Shaping a nanobody against a bacterial UPF0033 domain-containing protein

The target, a bacterial UPF0033 domain-containing protein: MSAIVDATGLSCPQPVILTMNEIKKVGRGEITVLVDTVTSKENVSRAAIAQGWTLKSVEEEGETFRITITKS

The starting binder, a 123-residue nanobody: EVQLVESGGGLVQPGGSLTLSCAASGFTVSDYGNAWYRQAPGKKRELVAGITTRGRTDYMDSVKGRFTISRDNAKNSVYLQMNSLRAEDTAVYYCATLRKKTVVFSAENDYLWGQGTLVTVSS

In silico complex, binder last:
């Protein structure tokens, strides 16, 4: 696991911005992104895939989504 | 003066349990994100678990379900409960606190680090 991005409590576009910044910073590895809305979950997932990262999982716990993305 | 002091490491058999403690002094530990990292010999330091200022937790896959990070604000301390220990969990474990009110736990961030506590899992 390379990073955890807590984007809970943030509204569009902050969850995507934080995720994209971390993708650029680490280049490869595993990033977990925490978000509170379905819209953020979908937007973060799409942005990661567009950058060549793989969506490993999306887990829901209460109102929080845990998005795990990877790139080797 | 600000510092983090880890304790609770030791030698344990596979399947055993340990509780690591991280006592913070000079600042309020709950004002920042807190993490446990570990470093095995010859390997890079890796993020094991994080706890956000709002108390949300996450874990590396290999420890999920076995390790639990927690924070006790009254004792100004962070803990790592380690159950079902395996040989591959052998490492020096470091407590880390983000120096800024950022929401990203990453090895490249500016952390306050403890000195580390050794955990050896061996028969």
């Amino acid at each position: 696991m390379s990073a955890i991005v807590d984007a809970t409590g943030l509204s569009c576009p902050q969850p995507v911005i934080l995720t994209m910044n971390e993708i650029k910073k680490v280049g490869r590895g595993e990033i977990t992104v925490l978000v509170d809305t379905v819209t953020s979950k979908e937007n973060v997932s799409r942005a990661a895939i567009a950058q060549g990262w793989t969506l490993k999982s999306v887990e829901e716990e209460g109102e929080t989504f845990r998005i795990t993305i990877t790139k080797s | 003066e600000v510092q983090l002091v880890e304790s609770g490491g030791g030698l344990v058999q596979p399947g055993g349990s340990l509780t690591l403690s991280c006592a913070a002094s000079g600042f309020t530990v709950s004002d920042y994100g807190n993490a446990w990292y570990r470093q095995a010999p010859g390997k890079k330091r890796e993020l094991v678990a994080g706890i956000t200022t709002r108390g949300r937790t996450d874990y590396m896959d290999s420890v999920k379900g076995r390790f639990t990070i927690s924070r006790d604000n009254a004792k100004n301390s962070v803990y790592l409960q380690m159950n079902s220990l395996r040989a591959e969990d052998t490492a020096v474990y470091y407590c880390a606190t983000l120096r800024k009110k950022t929401v990203v736990f990453s090895a490249e961030n500016d952390y306050l680090w403890g000195q580390g506590t050794l955990v050896t899992v061996s028969s």

The target site includes a strand running from Ala3 to Asp6, the loop residue Thr8 just beyond it, further strands bearing Thr32, Leu34, Thr64 and Arg66, and a helix bearing Leu18, Glu22 and Lys25. The nanobody meets it mainly with two loops, CDR2 and CDR3. Numbering is sequential along each chain, and residues below are the binder's unless marked as the target's.

Nothing here is measured: the structures are predicted, and each effect on binding is a computed judgment of the modelled interface. Every step mutates the baseline, the best design so far, and is compared with it.

What happens when Val104 goes to His and Phe105 to Tyr?

Result: The variant ranks lower. In CDR3, Val104 rests against target Val5 and Glu22, while Phe105 lies against target Ile4 and pairs with its backbone. The variant cannot be placed reliably. Added polarity may suit this largely hydrophobic patch poorly.

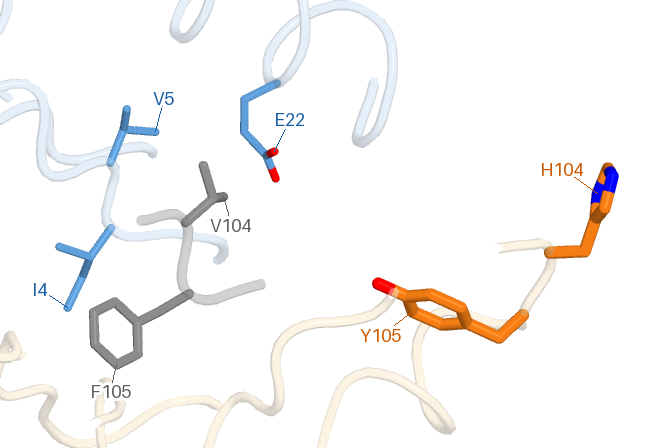
Val104 to His and Phe105 to Tyr, laid onto the baseline pose, with old side chains gray, new ones orange, and target Ile4, Val5 and Glu22 blue. These views use one predicted model apiece and draw its polar contacts as dashes; the discussion ignores those that don't recur across predictions.

How does the design fare with Thr57 to Gln and Ser106 to Glu?

Result: Predicted binding is reduced. Thr57 in CDR2 hydrogen-bonds through its backbone to target Arg66, and Ser106 in CDR3 grazes target Ser2, Ala3 and Glu22. No dependable pose emerges, but repulsion between Glu106 and target Glu22 is a plausible cause.

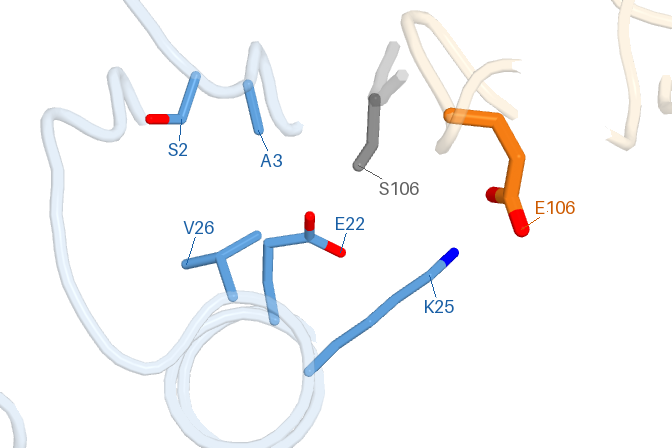
Ser106 to Glu, overlaid on the baseline pose near target Ser2, Ala3 and Glu22.

What about Asp58 to Tyr with Glu108 to Asp?

Result: The pair is expected to hurt. Asp58 in CDR2 contacts target Ile4, hydrogen-bonds to target Thr32 and forms a salt bridge with target Arg66. Tyrosine cannot supply that charge, while Asp108 in CDR3 keeps an acid at a position near target Glu22. The variant's placement is uncertain.

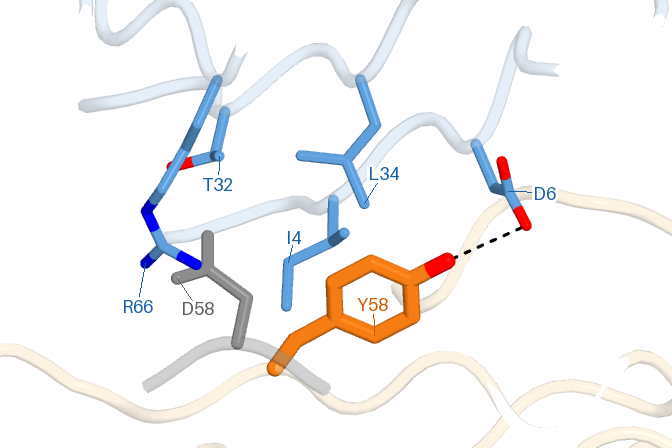
Asp58 to Tyr beside target Ile4, Thr32 and Arg66.

Where do Thr57 to Tyr and Tyr59 to Phe leave the design?

Result: Predicted binding is essentially unchanged, and the baseline stays. Tyr57 loses the backbone bond to target Arg66 and only skims that residue and target Leu34. Position 59 trades a faint contact with target Met1 for one with target Ile4. Arg54 also loses its salt bridge to target Asp6, so the contacts do not explain the even outcome.

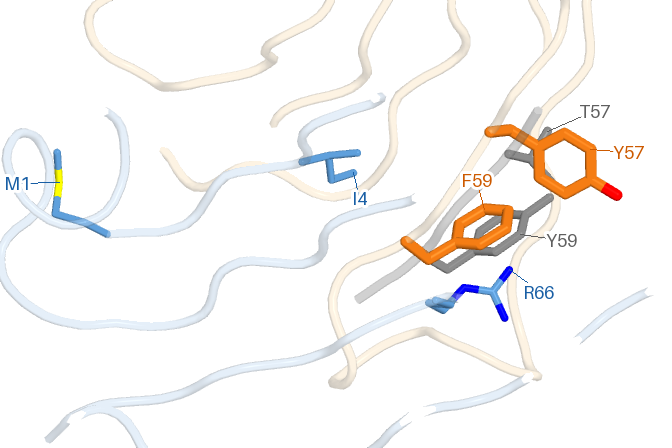
Thr57 to Tyr and Tyr59 to Phe with target Met1, Ile4 and Arg66.

What follows from Thr57 to Asp and Asn109 to Val?

Result: This combination is predicted to be deleterious. In the baseline, the Thr57 backbone bonds to target Arg66 and Asn109 in CDR3 just reaches target Lys25. Without a trustworthy pose for the variant, the cause stays open.

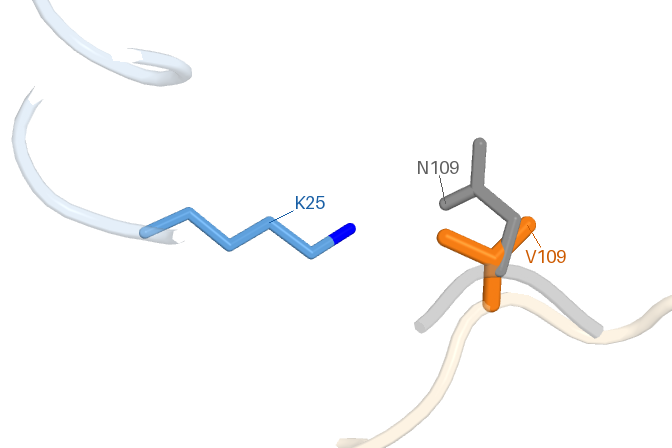
Asn109 to Val, overlaid on the baseline pose beside target Lys25.

How do Val104 to Ile and Ala107 to Pro compare with the baseline?

Result: They rank lower, with no settled pose. Val104 sits against target Val5 and Glu22, and Ala107 brushes target Ser2. Isoleucine may crowd its neighbours, or proline, which restricts the backbone and lacks an amide hydrogen, may distort CDR3.

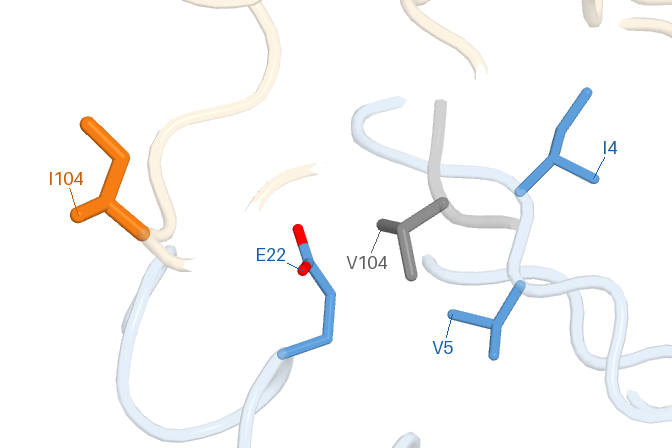
Val104 to Ile, laid onto the baseline pose near target Ile4, Val5 and Glu22.

What is the effect of Arg54 to Trp with Val104 to Arg?

Result: The mutations are predicted to diminish binding. Arg54 in CDR2 has a salt bridge to target Asp6 and hydrogen bonds to target Thr8, which tryptophan is poorly equipped to reproduce. Arg104 would put a long, charged side chain by target Val5. Either could matter, and no clear pose separates them.

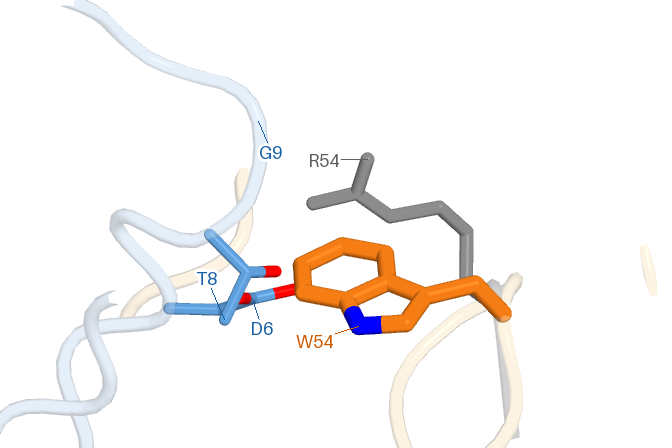
Arg54 to Trp, overlaid on the baseline pose by target Asp6, Thr8 and Gly9.

What if Asp58 goes to Leu and Val104 to Leu?

Result: Predicted binding falls, and the docking becomes uncertain. Leu58 resembles aspartate in shape but cannot make its polar bonds to target Thr32 and Arg66. Leu104 stays hydrophobic but may fit less neatly against target Val5.

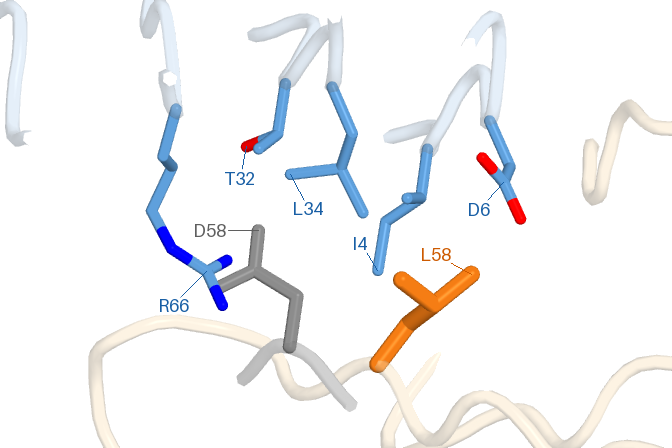
Asp58 to Leu among target Ile4, Thr32 and Arg66.

What comes of Val103 to Arg and Glu108 to Gly?

Result: The variant ranks far higher and becomes the baseline. Arg103 in CDR3 keeps valine's backbone pairing with target Asp6, adds hydrogen bonds to the backbone of target Asp6 and Thr8, and lies against target Leu10 and Leu18. Gly108 removes an acid near target Glu22 and only grazes target Lys25. The new contacts, the relief of repulsion or both may be responsible, despite Arg54 losing its salt bridge to target Asp6.

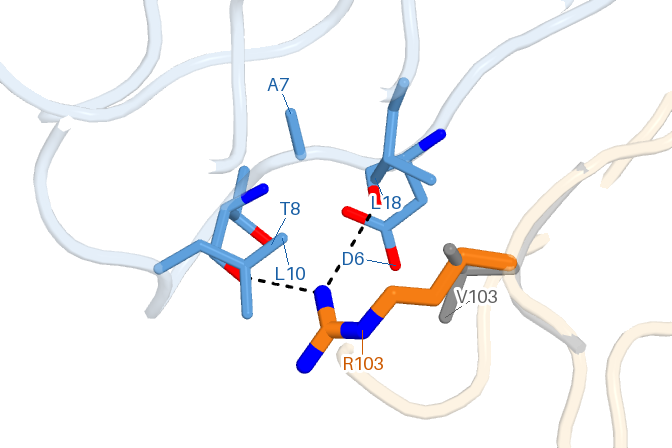
Val103 to Arg with target Asp6, Thr8, Leu10 and Leu18.

How does the design respond to Arg56 to His and Phe105 to Leu?

Result: Predicted binding is greatly improved, and both mutations carry forward. In CDR2, Arg56 hydrogen-bonds to target Thr64, whereas His56 nestles among target Thr8, Leu34 and Thr64, a surface that may suit a compact ring. Leu105 preserves the backbone pairing and contact with target Ile4. Elsewhere, Thr52 gains a hydrogen bond to target Asp6, Asp58 reaches target Met1, and Leu47 leaves target Ile4. Neither mutation can be credited alone.

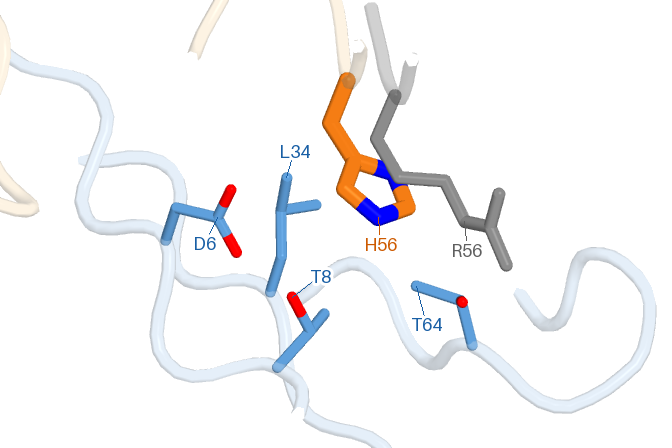
Arg56 to His beside target Thr8, Leu34 and Thr64.

What happens with Arg103 to Pro and Asn109 to Ser?

Result: The pair is predicted to be beneficial and joins the baseline. Pro103 keeps the backbone pairing and contact with target Asp6 but gives up arginine's other interactions, which by now include a salt bridge to that residue. Ser109 loses asparagine's hydrogen bond to target Lys25. Lost contacts do not explain a gain, though proline may stiffen CDR3 in a useful shape.

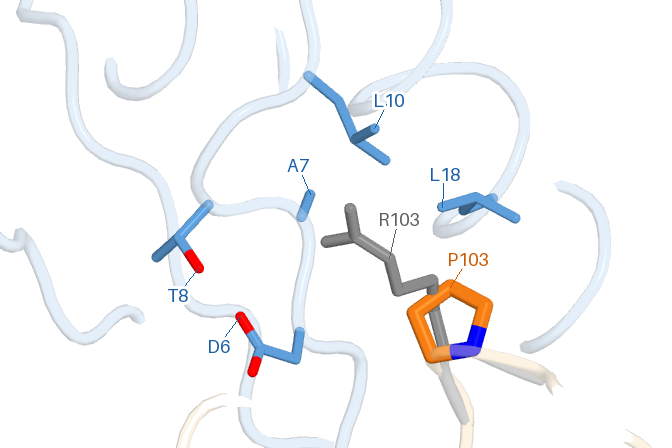
Arg103 to Pro near target Asp6, Thr8, Leu10 and Leu18.

Where do His56 to Tyr and Val104 to Ile rank?

Result: They rank below the baseline. Tyr56 keeps histidine's contacts with target Thr8 and Leu34, loses target Asp6 and gains a hydrogen bond to target Thr64. Ile104 meets target Val5 and Glu22 just as valine does. The contacts offer no clear cause, although both new side chains are larger.

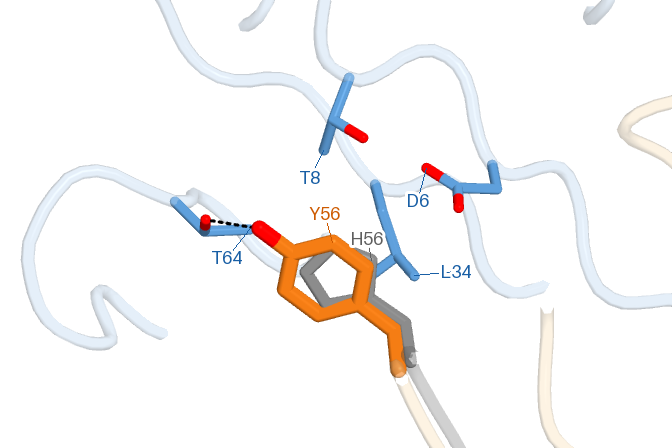
His56 to Tyr with target Asp6, Thr8, Leu34 and Thr64.

What about Asp58 to Leu together with Gly108 to Thr?

Result: This step is expected to hurt. Leu58 still touches target Ile4 and Thr32, but the hydrogen bond to the latter and the salt bridge to target Arg66 are gone. Thr108 only skims the target helix. New contacts from Thr52 to target Ile4 and from Pro103 to target Leu18 apparently fail to compensate.

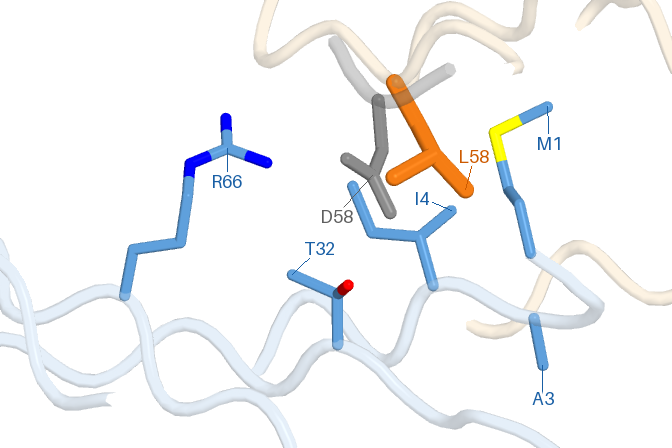
Asp58 to Leu near target Ala3, Ile4, Thr32 and Arg66.

How do Gly50 to Asp and Gly108 to Ala fare?

Result: Predicted binding is sharply reduced. Gly50 in CDR2 lies at the fringe of target Met1 and Ile4. The variant docks differently, with Asp50 against target Thr37 and Val38 and hydrogen-bonded to target Val38 and Thr39, while Ala108 has no lasting contact. The original pose may lack room for a charged side chain at position 50.

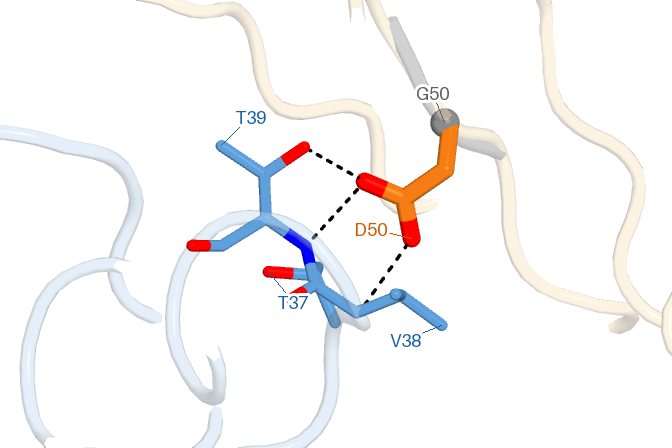
Gly50 to Asp by target Thr37, Val38 and Thr39, with the baseline binder laid onto the variant's pose.

What follows from Thr52 to Arg and Tyr59 to Ser?

Result: The variant ranks far lower and has no reliable pose. Thr52 in CDR2 touches and hydrogen-bonds to target Asp6, while Tyr59 just reaches target Met1. Arginine may be too long despite its complementary charge, or losing the tyrosine ring may unsettle the loop.

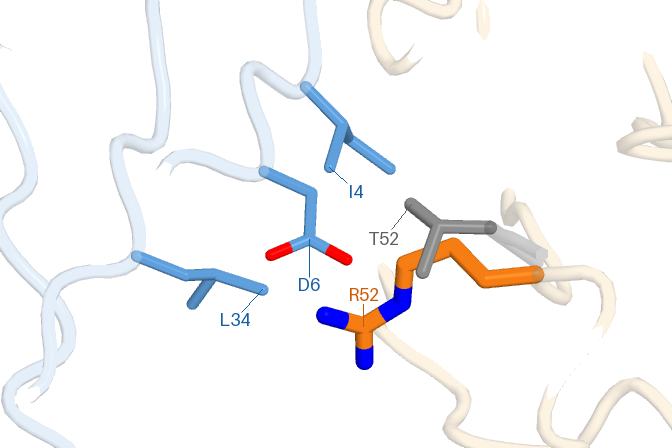
Thr52 to Arg beside target Ile4, Asp6 and Leu34.

What if Thr52 goes to Val and Ser106 to Asn?

Result: The pair is predicted to be strongly deleterious. Val52 contacts target Ile4 and Asp6 but lacks the hydroxyl that bonds to the latter. Asn106 keeps the hydrogen bond that Ser106 now makes to target Glu22 and adds contact with target Ala3. Meanwhile His56 leaves target Thr8, and Ala107 loses its backbone pairing with target Ser2, so the damage may involve both loops.

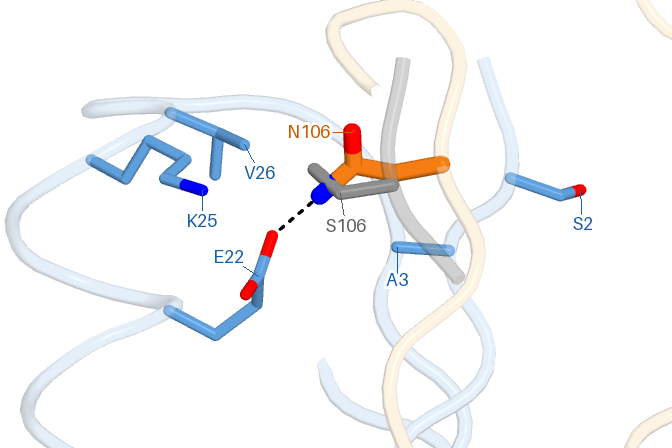
Ser106 to Asn with target Ser2, Ala3 and Glu22.

What is the effect of Arg54 to Asn with Pro103 to Gln?

Result: Predicted binding drops steeply. Asn54 keeps a hydrogen bond to target Thr8, adds one to target Asp6 and shifts its packing from the former to the latter. Gln103 retains proline's contacts with target Asp6. These contacts do not account for the drop, though lost loop rigidity might contribute.

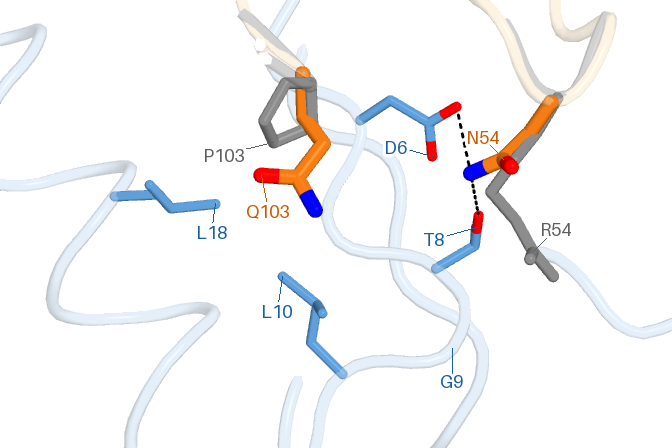
Arg54 to Asn and Pro103 to Gln near target Asp6, Thr8 and Leu18.

How does the design fare with Thr52 to Ser and Leu105 to Asn?

Result: It ranks far lower, and its position on the target is unresolved. Serine keeps a hydroxyl that could bond to target Asp6 but lacks threonine's methyl group. Asparagine puts a polar amide where leucine covers target Ile4. Either may cost hydrophobic contact.

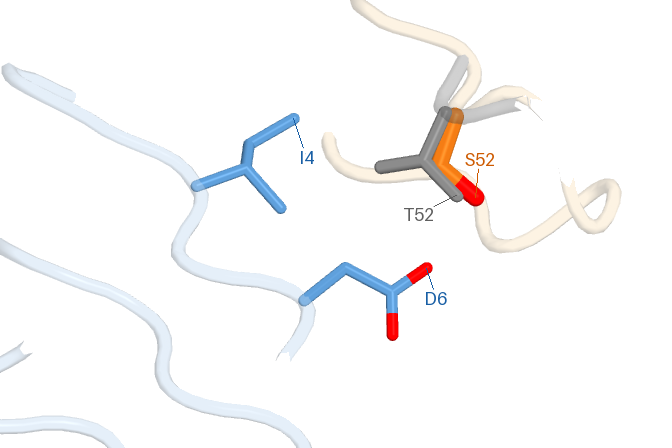
Thr52 to Ser, overlaid on the baseline pose beside target Ile4 and Asp6.

The best design overall carries Arg56 to His, Val103 to Pro (by way of Arg), Phe105 to Leu, Glu108 to Gly and Asn109 to Ser. It ranks far above the start, and its interface is predicted with confidence.

Its sequence: EVQLVESGGGLVQPGGSLTLSCAASGFTVSDYGNAWYRQAPGKKRELVAGITTRGHTDYMDSVKGRFTISRDNAKNSVYLQMNSLRAEDTAVYYCATLRKKTPVLSAGSDYLWGQGTLVTVSS

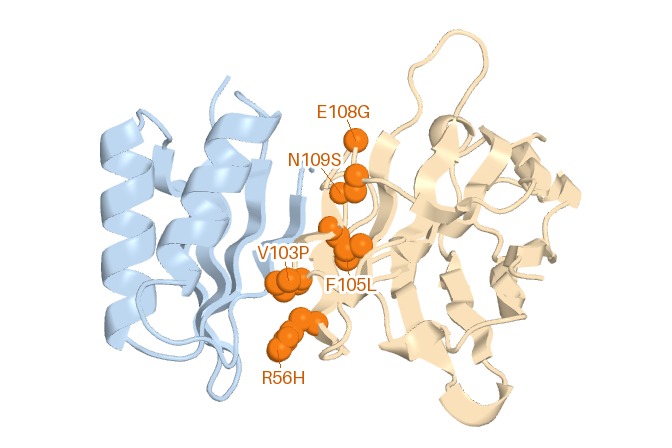
The final complex, with the target pale blue, the binder pale orange and the side chains that differ from the start as orange spheres.

What does this target want from a binder? Because the mutations come in pairs, preferences at single positions are inferences. The predictions favor a CDR3 that follows the target's first strand, with the backbones of Pro103, Leu105 and Ala107 bonded to target Asp6, Ile4 and Ser2, respectively. They favor a compact valine at 104, a hydrophobic side chain at 105, a small hydrogen-bonding residue at 106 facing target Glu22, and glycine at 108.

In CDR2, they favor Thr52 bonded to target Asp6, Arg54 bonded to target Thr8, a modest ring at 56 against target Thr8 and Leu34, and Asp58 engaging target Thr32 and Arg66. The framework adds Leu47 against target Met1 and a salt bridge from Asp61 to target Lys56. The predictions argue against charge at 50, replacing Thr52 or Asp58, extra bulk at 104, polarity at 105, and acids near target Glu22.